Designing a minibinder against a Stenotrophomonas BLUF domain

How can a helical binder cover a largely hydrophobic sheet while satisfying the charged side chains and exposed backbone around its rim? That is the problem posed by this site on a BLUF domain-containing protein from Stenotrophomonas. Every structure here, like every gain, loss or tie, is an estimate from computation rather than a measurement.

Target sequence: MNALVRNEAIVFVSATVAELSPQHLTRIMSDAARFNREAGVNGVTLFDGARFLSYLEGTTDNLSAAFLRASASTSHTELVILADGRIGPCRLPHWPMRCL

Starting binder, 83 residues: QSDIFKAVLYLLFPKYGKEFPDKEEIREFLGNDELADEFNEIEKEALKNNPGDEKKTKLEFFSRAIDLLIKRKKKKKKKKKKK

Folding the sequences together gives this model.
């Protein structure tokens, strides 16, 4: 059952556009998870109260779609890509977007 | 950058980030003694500043770690421009 799959990952930081309630944060994460699940992308985010540190992984096309969606999201701004590239096997379990 | 990528993996994955290994394991994983020392110092300060408060300690650690990674990315850009 081995497939020749090229997985990539991207890590980036962004800032929230406004002070977030826990309910608002939950909605943001649910929307991201729904999109990523459909796109075939795994993700995890740390929120420090003002900024998100995010990691997404998937195949090139799937990752591009998910990152474009994240970049266009109005829930955050000032996005800074810290790193991207090939990763070999996927690192995350099937977490379409988990918030730590 | 490989060290930034490893640093993010260290922060996000339970295998590497849930409980600090000793300093030598951290240095070996990151492959960057300066970055490992900075992470260890941030952890020590966060624990000192928030005794008995695990949630606040984690938030301070994550916030300072993010600052460090952004600063490190900007520092590499400046070095390339100088040369």
């Amino acid at each position: 059952m081995n497939a020749l799959v090229r997985n990539e990952a991207i890590v980036f930081v962004s800032a929230t556009v406004a002070e977030l309630s826990p309910q608002h944060l939950t909605r943001i994460m649910s929307d991201a998870a729904r999109f990523n699940r459909e796109a075939g992308v795994n993700g995890v985010t740390l929120f420090d109260g003002a900024r998100f540190l995010s990691y997404l992984e998937g195949t090139t096309d799937n990752l591009s779609a998910a990152f474009l969606r994240a970049s266009a999201s109005t829930s955050h701004t000032e996005l800074v890509i810290l790193a991207d590239g090939r990763i070999g096997p996927c690192r995350l379990p099937h977490w379409p977007m988990r918030c730590l | 950058q490989s060290d930034i990528f490893k640093a993010v993996l260290y922060l996000l994955f339970p295998k590497y980030g849930k409980e600090f290994p000793d300093k030598e394991e951290i240095r070996e994983f990151l492959g960057n003694d300066e970055l490992a020392d900075e992470f260890n110092e941030i952890e020590k300060e966060a624990l000192k500043n928030n005794p008995g408060d695990e949630k606040k300690t984690k938030l301070e650690f994550f916030s300072r770690a993010i600052d460090l990674l952004i600063k490190r990315k900007k520092k590499k850009k400046k070095k390339k421009k100088k040369k």

The binder meets the sheet with helices 1 and 4. Each round makes substitutions in the parent, the best design so far, and is judged against it. Substituted residues always belong to the binder.

1. Problem: What does F62->L do in helix 4? Solution: The calculation favors it, and it is carried forward. F62 rests against target L46, while leucine keeps that contact and also reaches target D48. A smaller, branched side chain may fit this strand edge more comfortably than a rigid ring.

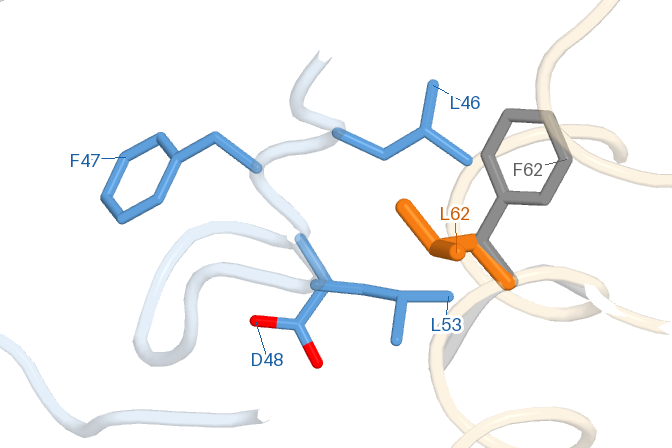
F62->L beside target L46, F47, D48 and L53, with the old side chain gray, the new one orange and target residues blue. These views use one predicted model apiece and draw its polar contacts as dashes; the discussion ignores those that don't recur across predictions.

2. Problem: How does L69->K fare in helix 4? Solution: It scores far below the parent and is dropped. L69 lies against target L82, whereas the lysine variant cannot be placed reliably. Putting a charge into a leucine-to-leucine contact is the likely cost.

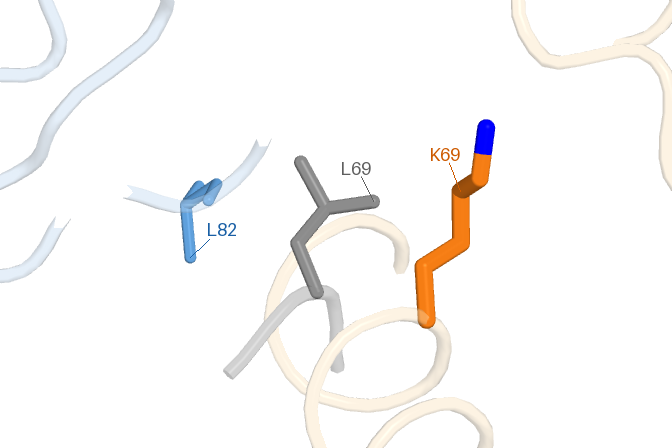
L69->K near target L82, with the variant laid onto the parent's pose.

3. Problem: What follows from K73->L, one turn further along? Solution: A large predicted loss leaves the parent in place. K73 touches target L82 and hydrogen-bonds to the backbone of target I81. The variant has no dependable pose, plausibly because leucine offers carbon for packing but no side-chain donor for that bond.

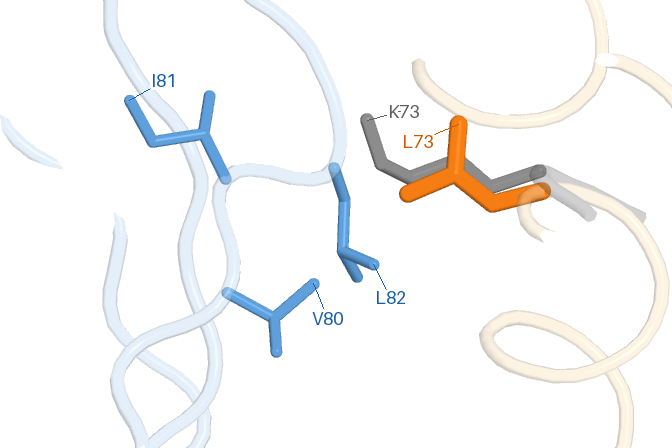
K73->L beside target V80, I81 and L82.

4. Problem: What is the effect of L12->V in helix 1? Solution: It scores above the parent and replaces it. L12 contacts target V44, L46 and Y55; valine keeps V44 and L46, exchanging Y55 for W95 and L100. Binder I4, L11 and L62 also pick up target V11, L46 and F47, respectively. The shorter hydrophobic side chain seems to let its neighbors settle closer.

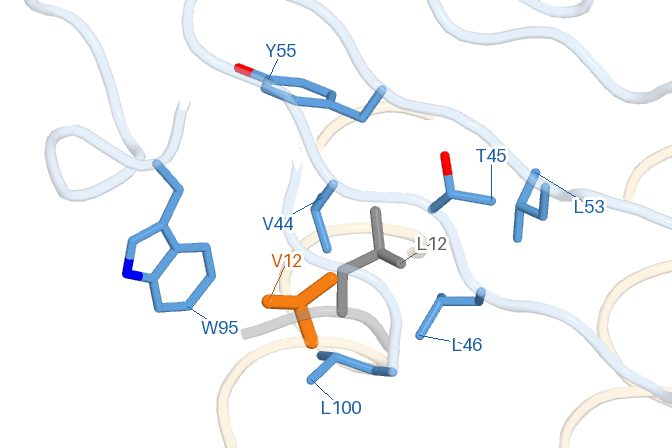
L12->V among target V44, L46, Y55, W95 and L100.

5. Problem: How do L59->I and I70->E fare together in helix 4? Solution: The calculation strongly disfavors the pair, which is discarded. In the parent, L59 meets target D48, and I70 only grazes target V13, R51 and L82. The variant's placement is too uncertain to give new contacts, and neither substitution can be singled out.

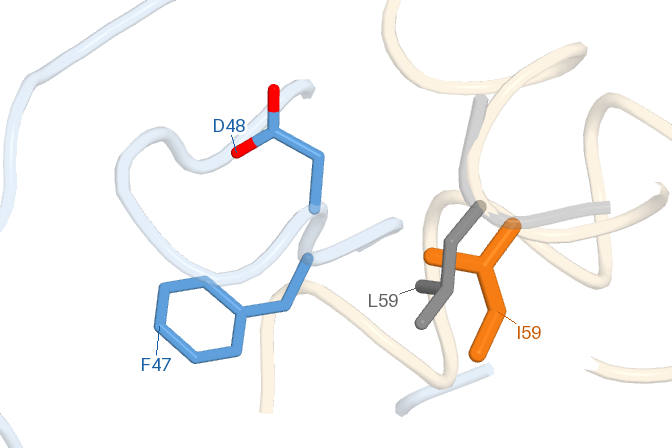
L59->I near target F47 and D48, with the variant laid onto the parent's pose.

6. Problem: What comes of L9->M in helix 1 with F29->I in helix 2? Solution: The result is a predicted gain, and both are kept. L9 touches target R91, while flexible methionine also reaches Y55 and L92. Binder V8 loses target L53, and binder V12 loses target L46. Position 29 has no lasting target contact either way. Methionine's reach is an appealing explanation, but F29->I could contribute through the binder's fold.

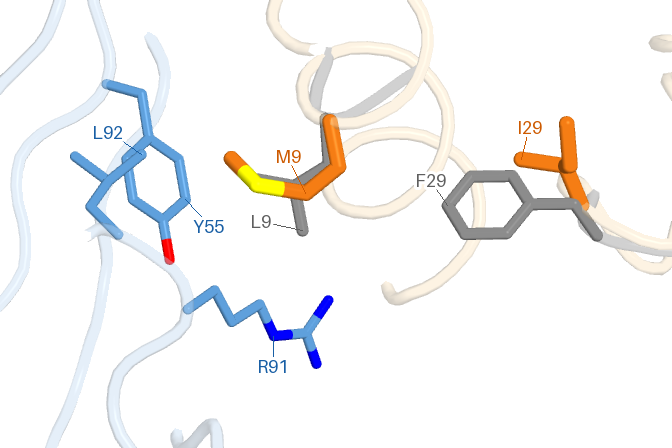
L9->M and F29->I, with target Y55, R91 and L92 drawn.

7. Problem: What happens with F13->M, in the loop after helix 1, plus D67->E and K73->W in helix 4? Solution: The trio scores far below the parent and is rejected. The binder adopts a different pose. F13's contacts with target L92, P93 and W95 vanish, and position 67 trades its salt bridge to target R51 for one to R91. W73 meets target W95, R98 and L100, giving up lysine's bond to the I81 backbone. These new contacts apparently fail to repay the old ones, though the blame cannot be divided.

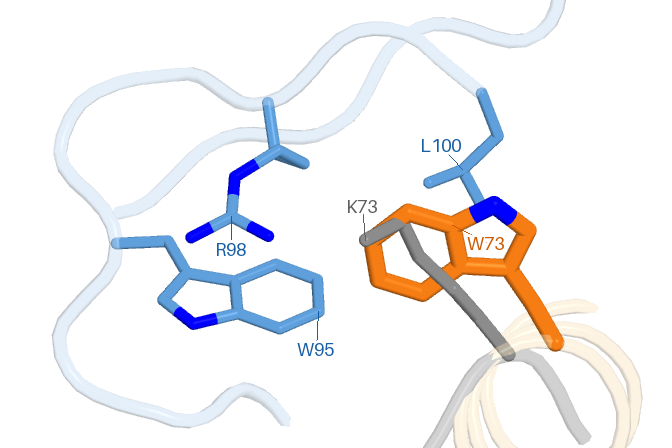
K73->W near target W95, R98 and L100, with the old binder laid onto the new pose.

8. Problem: How does helix 1 respond to F5->M and V12->Q? Solution: The calculation disfavors them, so the parent stays. Methionine retains F5's contacts with target A9, A83, D84, G85 and I87, but misses V11 and Y55. Glutamine holds target V44 while losing W95 and L100. Binder F13 also leaves its patch, although binder I4 and V8 gain target L82 and L53. Losing a broad ring, placing an amide in an oily spot, or both may be responsible.

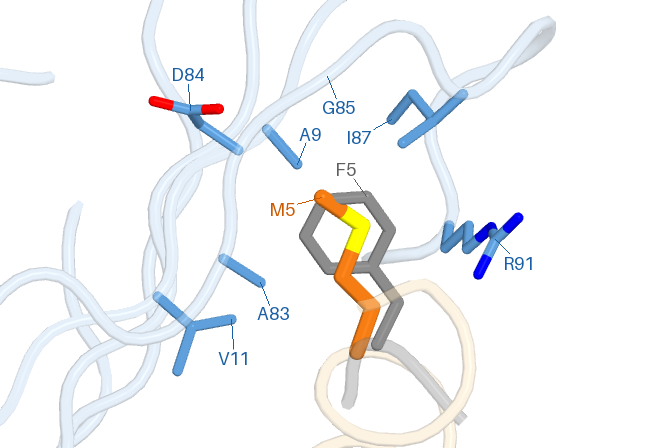
F5->M with target A9, V11, A83, D84, G85, I87 and R91.

9. Problem: What do Q1->S at the N-terminus, Y16->K in a loop and I70->E in helix 4 do together? Solution: They score above the parent, and all are carried forward. Q1 merely brushes target A83, whereas serine hydrogen-bonds to the target D84 backbone. E70 turns isoleucine's glancing contacts into packing against target V13 and a salt bridge with R51. Position 16 stays off the interface. Binder V12 regains target L46, and binder I66 loses target D48. The new polar pairings plausibly help, though none is isolated. Round 5 evidently does not rule out glutamate at 70.

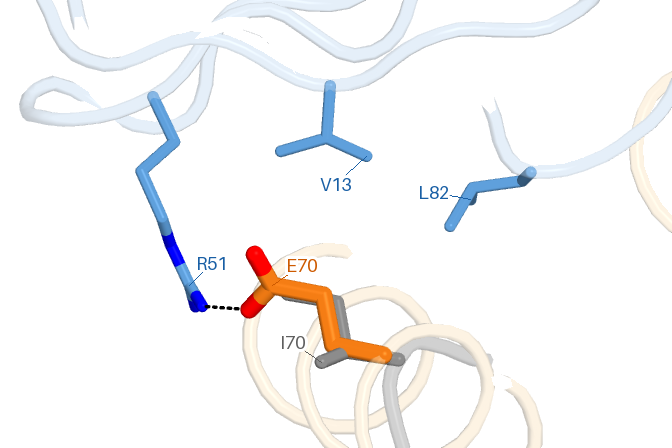
I70->E beside target V13, R51 and L82.

10. Problem: What does K77->E do late in helix 4? Solution: It scores about level with the parent and is not adopted. Neither residue has a steady partner on the target, which may explain why reversing the charge is tolerated. Binder S1 and K73 lose their hydrogen bonds to the target backbone, so those bonds alone do not decide the outcome.

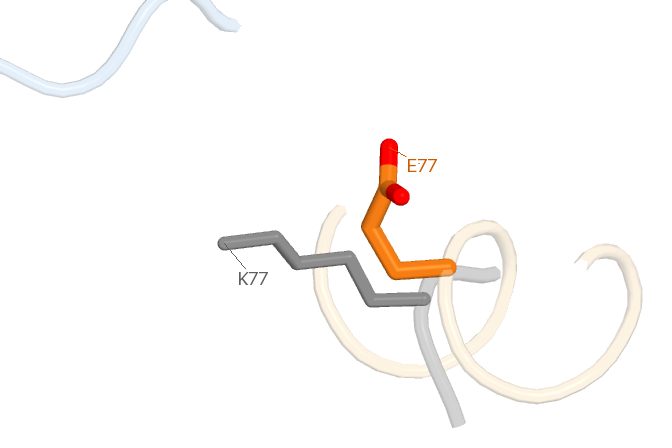
K77->E, with no target residue close enough to be drawn.

11. Problem: How does K23->L in helix 2 combine with L59->I in helix 4? Solution: The predicted loss is large, and neither is kept. In the parent, K23 makes no sustained target contact and L59 touches target D48. No trustworthy pose emerges for the variant, so contacts cannot explain the result.

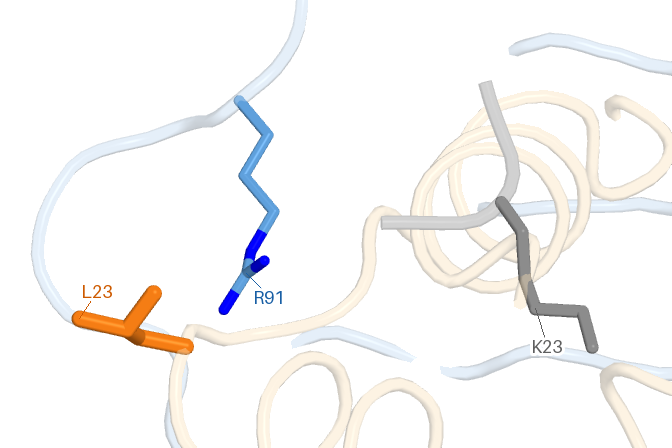
K23->L near target R91, with the variant laid onto the parent's pose.

12. Problem: What about S2->E in helix 1 with K82->L in the binder's tail? Solution: This pair falls far below the parent and is set aside. Neither position engages the target steadily, before or after. Binder S1 loses its bond to target D84, and binder L11 leaves target L46, but these small changes hardly account for so large a drop.

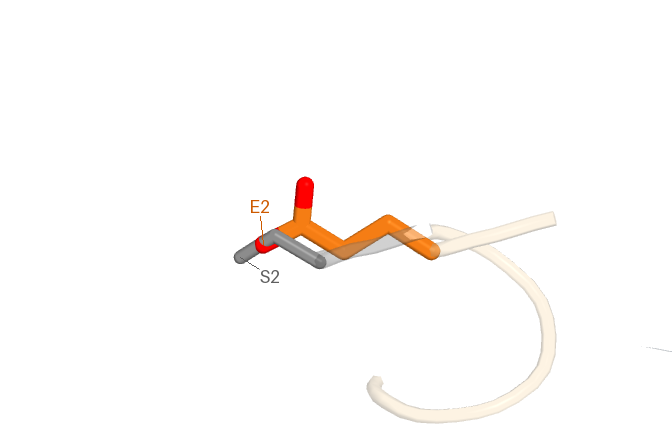
S2->E, with no target residue near enough to be drawn.

13. Problem: What does S2->E do alone? Solution: It is disfavored by the calculation, and the parent stands. Unlike serine, glutamate forms a salt bridge with target R91. Binder I66 gains target D48, while binder V12 loses target L46. An exposed salt bridge may earn little against competing water, and serine may better suit the start of a helix. The steeper loss in round 12 suggests that K82->L adds its own cost in that pairing.

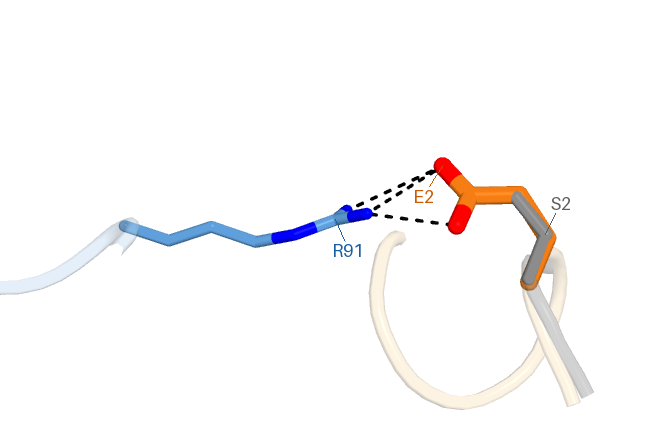
S2->E beside target R91.

14. Problem: What does L59->I do alone? Solution: The calculation finds it roughly neutral, and the parent is retained. Isoleucine only skims target D48, which leucine contacts more fully, and binder S1 loses its bond to target D84. Either isomer seems acceptable here, so round 11's loss probably comes from K23->L or the combination.

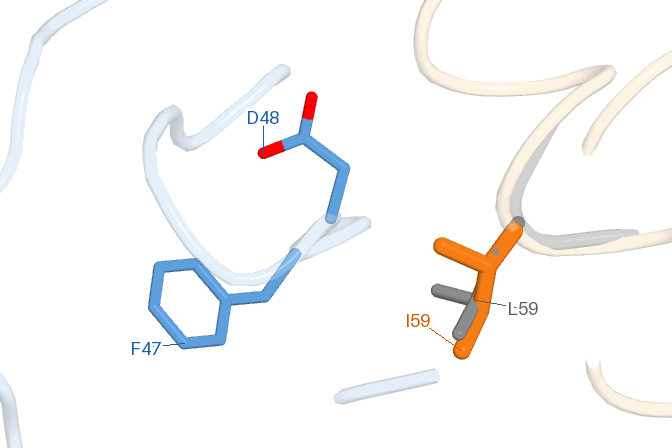
L59->I beside target F47 and D48.

15. Problem: How do S2->E and A7->G in helix 1 fare with L59->I? Solution: They bring a large predicted loss and are discarded. E2 again pairs with target R91, I59 contacts target D48, and position 7 remains off the interface. Binder F5 loses target Y55, and binder L11 and V12 both lose target L46. Binder I4 and E70 gain target L82, and binder V8 gains target L53. Glycine may loosen helix 1, compounding the cost of S2->E, but it is never tested alone.

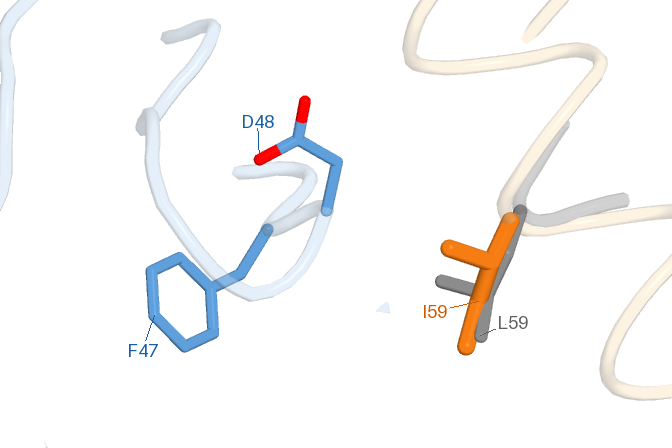
L59->I with target F47 and D48.

16. Problem: What is the effect of P14->V in the loop after helix 1? Solution: It scores far below the parent, which is kept. Neither residue holds the target directly, yet the pose shifts, and binder S1, F5 and L69 lose target D84, Y55 and L82, respectively. Proline's constrained backbone probably helps position the interface around it.

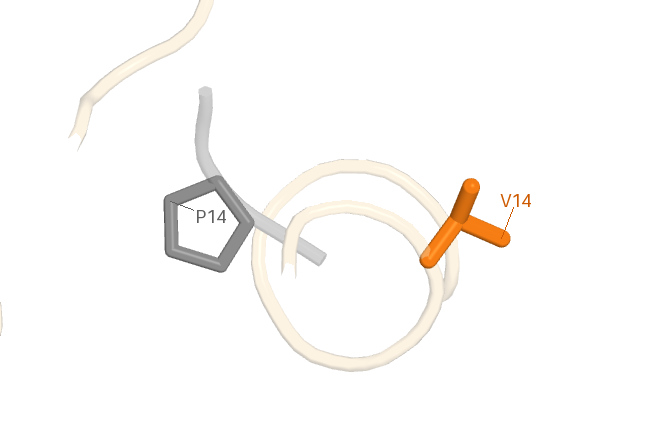
P14->V, with the old binder laid onto the new pose and no target residue close enough to be drawn.

The best design is the one from round 9, carrying Q1->S, L9->M, L12->V, Y16->K, F29->I, F62->L and I70->E. It scores far above the start, and its interface is predicted with confidence.

Final binder: SSDIFKAVMYLVFPKKGKEFPDKEEIREILGNDELADEFNEIEKEALKNNPGDEKKTKLEFLSRAIDLLEKRKKKKKKKKKKK

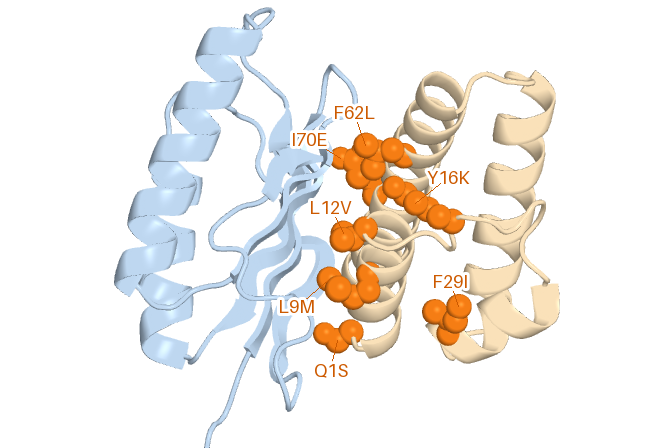
The final complex, with the target pale blue, the binder pale orange and side chains that differ from the start as orange spheres.

What does this target want? The predictions favor a hydrophobic center with closely fitted side chains. Binder F5 spreads an aromatic ring across target A9, V11, Y55 and the stretch around A83, while binder F13 covers target L92, P93 and W95. Flexible M9 reaches target Y55 and L92. Smaller residues are favored at binder positions 12 and 62, valine and leucine respectively, both beside target L46. Binder I4, V8, L11, I66 and L69 complete the nonpolar face.

At the rim, the favored design pairs binder D67 and E70 with target R51, and binder S63 with target D48. Binder S1 and K73 hydrogen-bond to the target backbone at D84 and I81.

The predictions argue against lysine at binder position 69, leucine at 73, glutamate at 2 and valine in place of P14. Evidence against replacing F5, A7, F13, K23 or K82, or making position 12 polar, comes only from combined substitutions. A new salt bridge does not guarantee a predicted gain, and a residue that never touches the target can still matter.